# A nanobody against a SnoaL-like protein, swap by swap

The surface this nanobody covers on its target, a SnoaL-like domain-containing protein, is made of two helical stretches, their adjoining loops and a short piece of strand. One stretch is rich in serines and acidic residues, while the other offers threonines, alanines and glycines. All structures and outcomes here are computed, and none has been measured in an experiment.

Target sequence: MDPTRAAVEAHWRTSESGDSEAEHAIYSDDAILDYPQSGERFRGRTTIAAQRGGHPAERDFTVLRIVGSGNLWVSECIITYDGVPTYSVSVMEFAQEKVVHETQYFATTFGAPAWRIAIAEPMPGRRIEKA

Starting nanobody: EVQLVESGGGVVQPGGSLRLSCAASGFTSSTWVMYWYRQAAGIERELIATIFSSGTTFYVDSVKGRFTISRDNSENTMYLQMNSLRAEDTGLYYCARREHRRNSPLYWGQGTLVTVSS

Structure prediction before any mutation:
């Protein structure tokens, strides 16, 4: 297995278990985490760990897909916050086997709008949730 | 049942010091990360300090160099030493932690009031 893929998989496994130090071991000391949707930037592994660990909700993680090669890796996840699902995409850029920059997007669920429902088919194992 | 109890708040002059305590009971996990938050009137709670299970600490810039978080591992007690207090440090101070490693909700104490009056 690609050692970088293994590191990304371990990051999500330890996120799920709530082991903050193991979860954040993937980052370089001065790593940057960006949340473009809010305009927030967190500088440094310790700051990243603190703001994630301080979230008040109960969280669960489901990894949907990990895709990447070399120094660029993308993870798609569902993260639940007190049981409420949020889809997330994490784009991780590596240098010297550590994440130096991560960009993370979060999306709430939404219902399928009526104007296109007749031309959609459900994803495998899913139902279409109408708006 | 899990419980967190803050103590040590009070009224102090600018430049003064206080030491807050957080006593934890009823938690089943031996591994824990502990947080201090504060809440000024009209503002949402803000994270101000973290101590990780390794003993590594985090501080927001506004308190760095003035506040020190520490822990007594044998007594399930956390401390926040607050030095060089300023009027803007006035607020209700909360400790928080999780029950389990699996990202359980944060449990909160009731808070202890710190007033820095000129």
């Amino acid at each position: 297995m690609d050692p970088t893929r293994a590191a990304v998989e371990a990051h999500w496994r330890t996120s799920e278990s709530g082991d903050s130090e193991a979860e954040h071991a993937i980052y370089s000391d001065d790593a940057i985490l960006d949340y473009p949707q809010s305009g927030e930037r967190f500088r440094g592994r310790t700051t990243i760990a603190a703001q994630r660990g301080g979230h008040p909700a109960e969280r669960d993680f489901t990894v949907l897909r990990i895709v990447g090669s070399g120094n660029l890796w993308v993870s798609e996840c569902i993260i639940t916050y007190d049981g409420v699902p949020t889809y997330s995409v994490s784009v991780m850029e590596f240098a010297q086997e550590k994440v130096v920059h991560e960009t993370q997007y979060f999306a709430t669920t939404f219902g399928a709008p009526a104007w296109r429902i007749a031309i959609a088919e459900p994803m495998p194992g899913r139902r279409i949730e109408k708006a | 049942e899990v419980q967190l109890v803050e103590s040590g708040g009070g009224v102090v002059q600018p430049g003064g010091s206080l030491r807050l305590s957080c006593a934890a009971s009823g938690f089943t996990s031996s591994t824990w990360v502990m947080y201090w938050y504060r809440q000024a009137a009209g503002i949402e709670r803000e994270l101000i300090a973290t101590i990780f299970s390794s003993g590594t600490t985090f501080y927001v810039d506004s308190v760095k160099g003035r506040f020190t978080i520490s822990r007594d591992n044998s007594e399930n007690t956390m401390y926040l030493q607050m030095n060089s207090l300023r009027a803007e440090d006035t607020g209700l101070y909360y400790c928080a932690r999780r029950e389990h490693r699996r990202n359980s909700p944060l449990y909160w104490g009731q808070g202890t009031l710190v007033t820095v009056s000129s």

Numbering runs sequentially along each chain and follows no antibody scheme. Every swap is in the binder, whose three variable loops are CDR1, CDR2 and CDR3. Each candidate is built from and compared with the current lead, initially the starting nanobody, and its swaps carry forward only if it takes over.

## The CDR loops across the helices

What does S54G+N103H+S104G do?

Result: Predicted affinity falls. In the lead, binder Ser54 hydrogen-bonds to target Glu21, Asn103 bonds to target Ser15 and Arg59, and Ser104 only grazes the surface. The candidate cannot be placed reliably, so the loss of those bonds is only a possible cause.

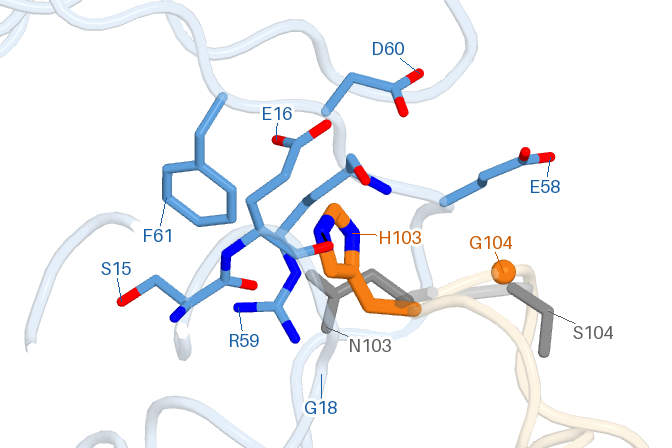
N103H and S104G near target Ser15, Glu58 and Arg59, with old side chains gray, new ones orange and target residues blue. Dashes in these pictures mark polar contacts in a single prediction; a bond that most other predictions lack is treated as absent in the text.

How does F58Q fare?

Result: It is a poorer predicted binder. The binder's Phe58 rests against target Thr46, Thr47 and Ala50. Glutamine's placement is uncertain, but a polar amide probably covers their methyl groups less well than a ring does.

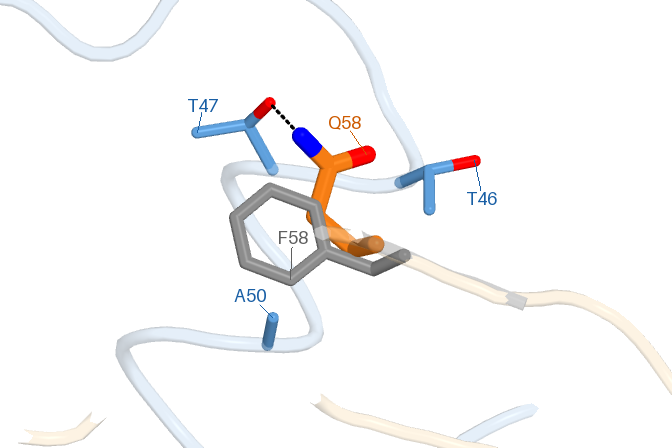
F58Q beside target Thr46, Thr47 and Ala50.

What about Y35H+F58Q+R98W?

Result: Computed binding goes down. Binder Tyr35 lies over target Gly53 and Gly54, while Arg98 hydrogen-bonds to the target backbone at Gly53, His55 and Ala57. No dependable arrangement emerges for the candidate. Since F58Q is already unfavorable alone, the roles of the other swaps stay unclear.

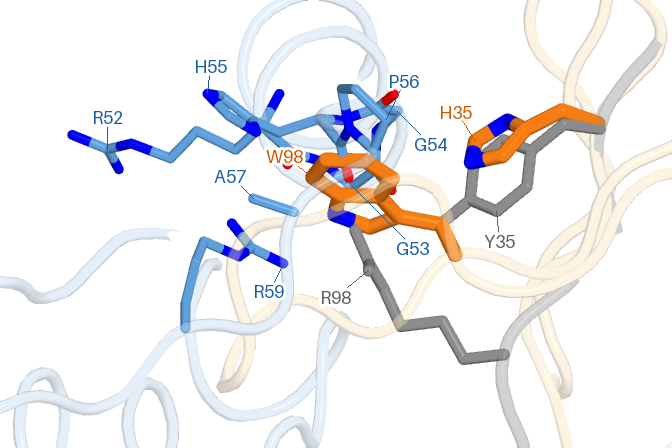
R98W and Y35H, overlaid on the lead's pose, near target Gly53, His55 and Ala57.

Does R101G make a difference?

Result: The swap is predicted to diminish binding. Binder Arg101 only brushes target Ser17, and the glycine version has no trustworthy placement, so the contacts do not explain the drop.

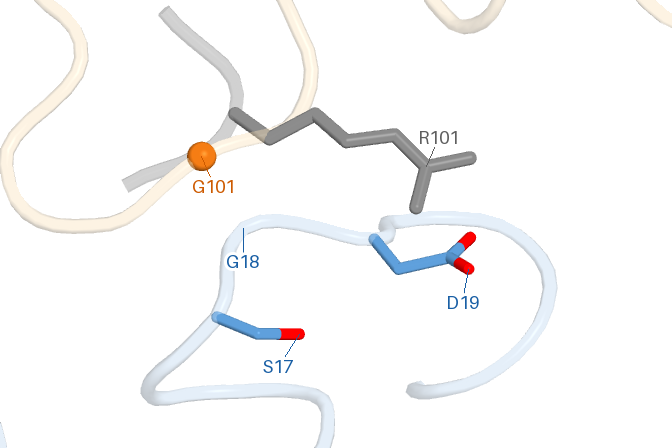
R101G near target Ser17, Gly18 and Asp19.

Where does Y35T+R98V+S104H land?

Result: Predicted affinity decreases sharply, and the complex is modelled with little certainty. Threonine and valine are probably too short to reach the target backbone around Gly53 as binder Tyr35 and Arg98 do. Replacing the lightly engaged Ser104 could also contribute.

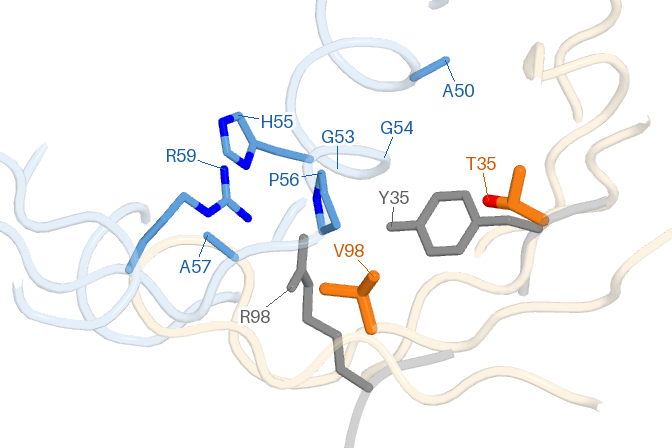
R98V and Y35T, overlaid on the lead's pose, near target Gly53, Gly54 and His55.

What happens with F58R?

Result: This is a far poorer predicted binder, with no reliable fit to inspect. Arginine puts a flexible, charged chain where the ring meets target Thr46, Thr47 and Ala50. As with glutamine, the patch seems to prefer a nonpolar partner.

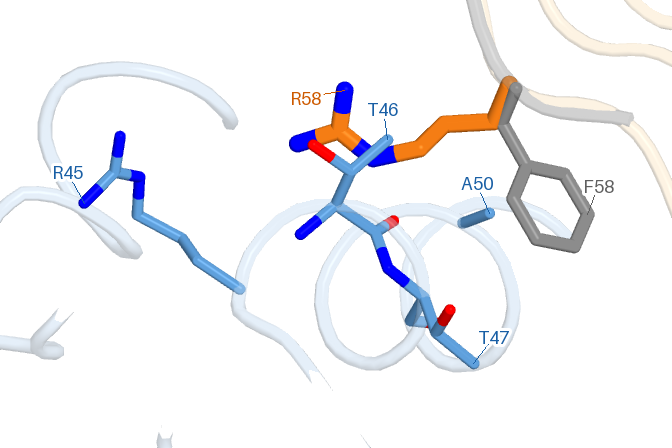
F58R, overlaid on the lead's pose, beside target Arg45, Thr46, Thr47 and Ala50.

## CDR3 beside target Glu58

How does S104I compare?

Result: Computed binding goes down steeply. Binder Ser104 makes only faint contact with target Ala57 and Glu58, which does not account for so large an effect. Isoleucine's position is unresolved, though its branched side chain might disturb the loop's shape.

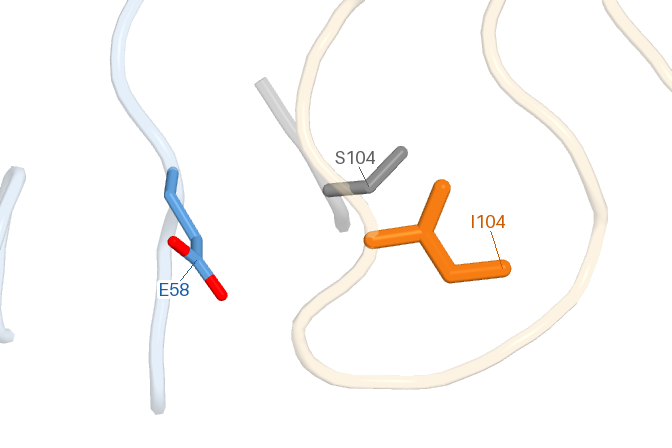
S104I beside target Glu58.

And P105L, next door?

Result: Predicted affinity decreases. The binder's Pro105 sits against target Glu58, and the leucine candidate finds no convincing position on the target. A longer side chain may fit poorly at this point in the loop.

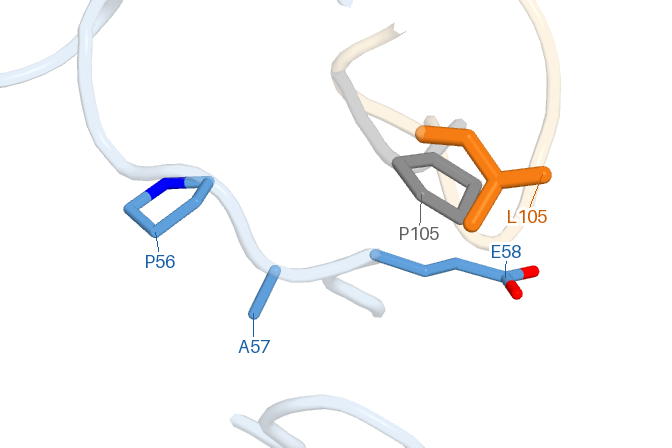
P105L, overlaid on the lead's pose, near target Pro56, Ala57 and Glu58.

## From target Ser20 to Asp60

What does V33E bring?

Result: Predicted affinity rises substantially, and this candidate becomes the current lead. Binder Val33 scarcely reaches target Ser20, whereas Glu33 hydrogen-bonds to it. The likely reason is that glutamate has both extra length and an acceptor for the serine hydroxyl.

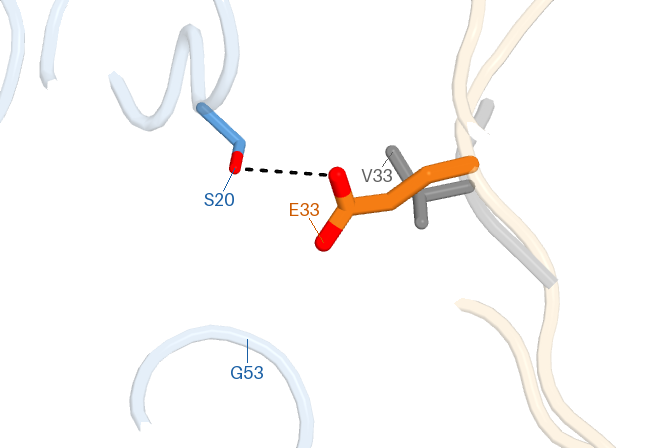
V33E with target Ser20 and Gly53.

How does P105G play out?

Result: It is predicted to boost binding and joins V33E in the lead. Here proline and glycine alike only skim the target. Elsewhere, binder Glu33 adds a bond to the backbone of target Ser20 and Arg98 meets target Gly18, although Leu106 loses its backbone bond to target Pro56. Glycine may let the loop settle in a way that proline and leucine do not.

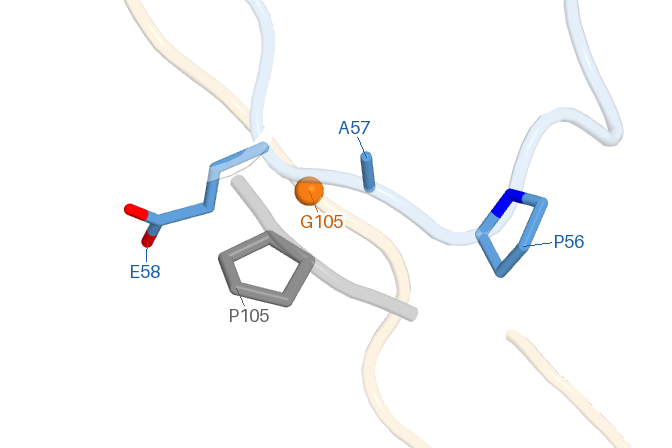
P105G near target Pro56, Ala57 and Glu58.

What is the effect of N103K?

Result: Predicted affinity falls sharply. In this lead, binder Asn103 leans on target Asp60. Lysine forms salt bridges with target Glu16 and Asp60, but binder Arg102 loses its own bridge to Asp60. The neighboring positive charges may compete, so new salt bridges need not mean a net gain.

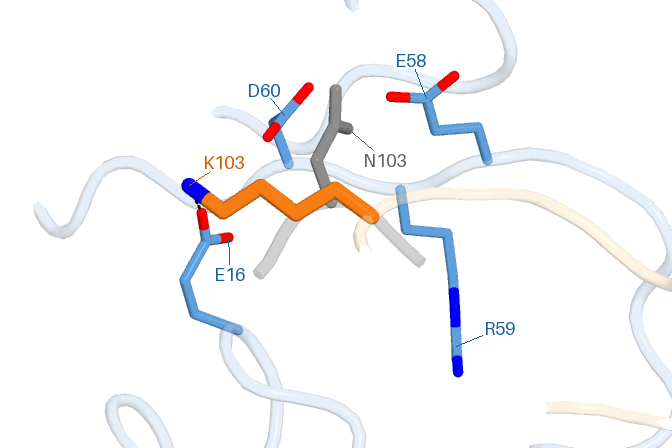
N103K among target Glu16, Arg59 and Asp60.

How does the interface take Y35R?

Result: Computed binding goes down. Like tyrosine, arginine covers target Gly53 and Gly54 and bonds to the Gly53 backbone. Some contacts appear elsewhere, but binder Glu33 loosens its hold on target Ser20, and Phe52 leaves target Glu21. The rigid ring may support its neighbors better.

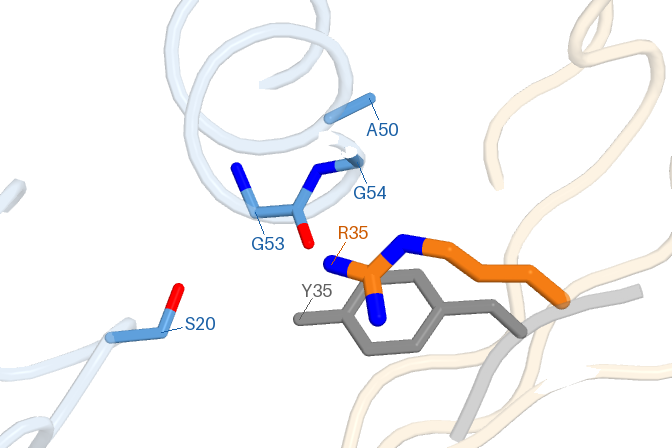
Y35R with target Ser20, Gly53 and Gly54.

What comes of S53P+S104F+L106I?

Result: The combination is a much poorer predicted binder. Binder Pro53 makes fuller contact with target Glu21 than serine does, and Phe104 remains peripheral. Ile106 keeps leucine's contact with target Pro56 but loses Gly54 and His55, and binder Glu33 engages target Ser20 less closely. No single swap can be blamed, although bulk at 104 is also unfavorable in S104I.

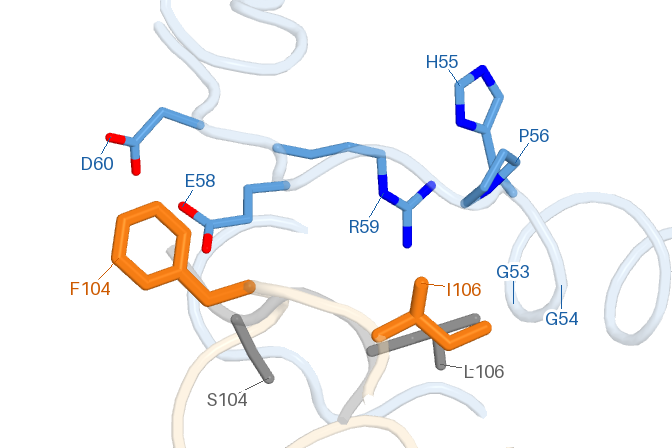
L106I and S104F near target Gly54, His55, Pro56 and Glu58.

## The acidic patch at target Asp19 and Glu21

Where does T31I+S53R+E99P rank?

Result: Predicted affinity increases, and all three swaps carry forward. Binder position 31 has no lasting target contact before or after, position 53 stays marginal, and Pro99 gives up glutamate's faint contact with target Ser17 and Gly18. Elsewhere, binder Arg98 and Asn103 gain bonds to the target backbone and Phe52 reaches target Thr46, while binder Glu33 and Leu47 lose contacts. The benefit looks indirect and cannot be assigned to one swap.

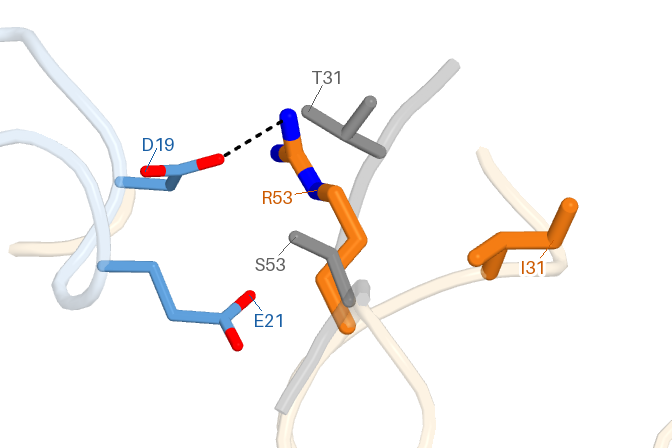
S53R and T31I with target Asp19 and Glu21.

Does W32D matter?

Result: Computed binding goes up, making this the current lead. Neither tryptophan nor aspartate holds a steady contact with the target, but binder His100 now rests on target Asp19. The CDR1 swap may help by changing how CDR3 sits.

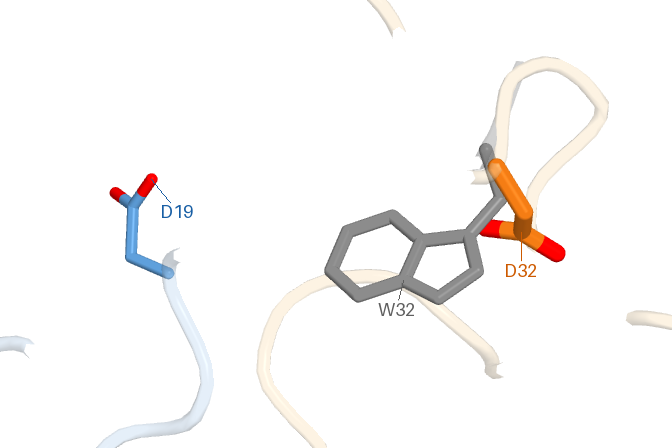
W32D with target Asp19.

What follows from S54R?

Result: It is predicted to diminish binding. Arginine keeps the binder's backbone bond to target Glu21 and replaces serine's side-chain hydrogen bond with a salt bridge. Binder Phe52, however, loses its contact with that glutamate, suggesting that the larger side chain crowds a useful neighbor.

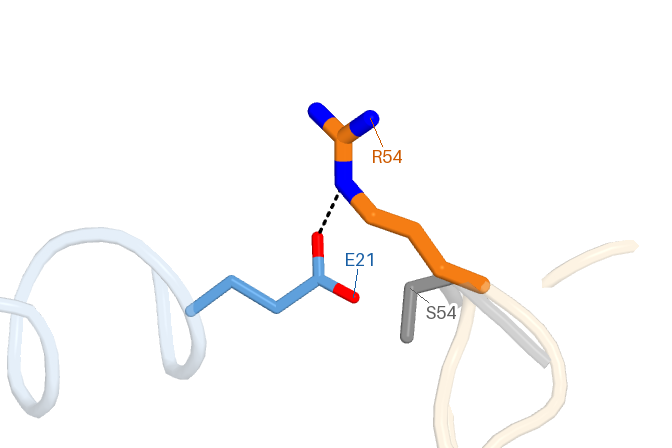
S54R beside target Glu21.

## The target's threonine patch and the loop beyond

How does F58N perform?

Result: Predicted affinity decreases greatly. Asparagine still touches target Thr46 and Ala50 and trades the ring's contact with Thr47 for a hydrogen bond. Meanwhile, binder Arg98 loses its bonds to the target backbone. Taken with glutamine and arginine, this suggests that the ring helps seat the wider interface.

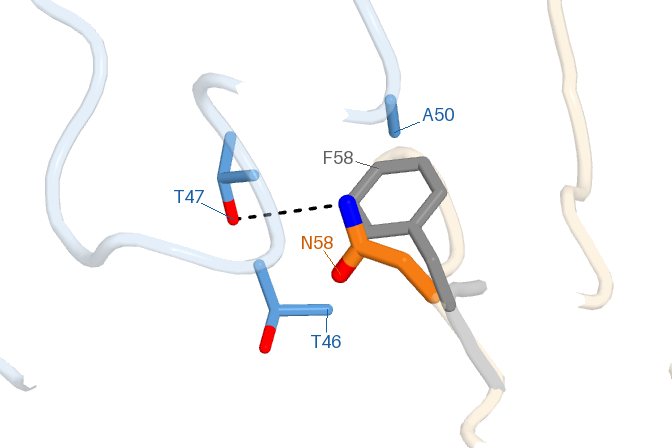
F58N beside target Thr46, Thr47 and Ala50.

What does R98W do on its own?

Result: Computed binding goes down by a wide margin. Arginine's bonds to the backbone of target Gly53, His55 and Ala57 give way to glancing contacts. Binder His100 and Asn103 lose contacts too, although Arg53 gains a salt bridge to target Asp19. Tryptophan probably cannot reproduce arginine's spread of hydrogen-bond donors.

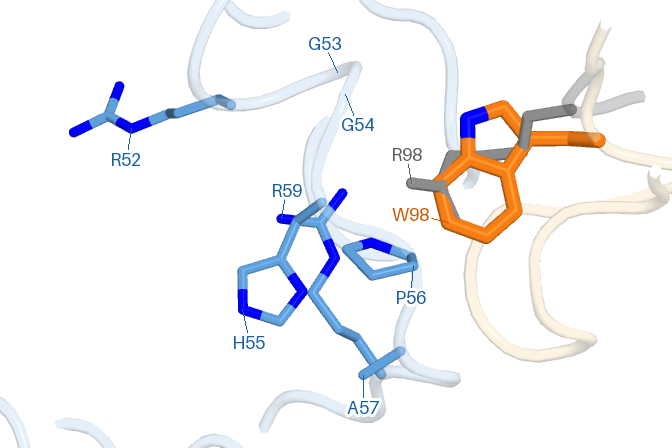
R98W near target Gly53, His55, Ala57 and Arg59.

## The interface as a whole

The best design in the series carries T31I+W32D+V33E+S53R+E99P+P105G. It is a far better predicted binder than the start, and its interface is modelled with confidence.

Final sequence: EVQLVESGGGVVQPGGSLRLSCAASGFTSSIDEMYWYRQAAGIERELIATIFRSGTTFYVDSVKGRFTISRDNSENTMYLQMNSLRAEDTGLYYCARRPHRRNSGLYWGQGTLVTVSS

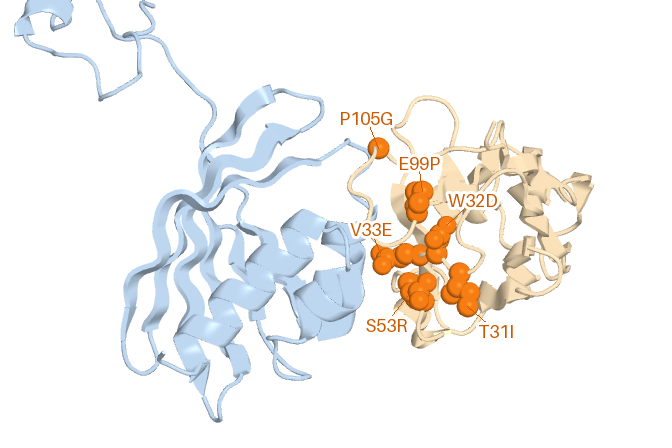
The final complex, with the target pale blue, the binder pale orange and side chains that differ from the start as orange spheres.

The predictions favor a binder that bonds to the target's backbone from Gly53 to Ala57. Binder Tyr35, framework Tyr37 and Arg98 do so with their side chains, and Leu106 with its own backbone. Arginine is preferred at 98 despite the like charge of target Arg59 nearby. Aromatic Phe52 and Phe58 cover the target's threonines and alanines, though Phe52, like Tyr37, is never varied.

On the polar side, the favored binder residues are glutamate at 33 for target Ser20, a small serine at 54 for target Glu21, and neutral asparagine at 103 for target Ser15, Glu16 and Arg59. Binder His100 and Arg101 meet target Asp19, the arginine through a salt bridge. Serine at 104 and glycine at 105 appear to suit the loop.

The predictions argue against polar replacements for Phe58, tryptophan at 98, glycine at 101 and bulky residues at 104 or 105. They also disfavor long, positive side chains at 35, 54 and 103, where the replacement makes contacts of its own but its neighbors lose some of theirs.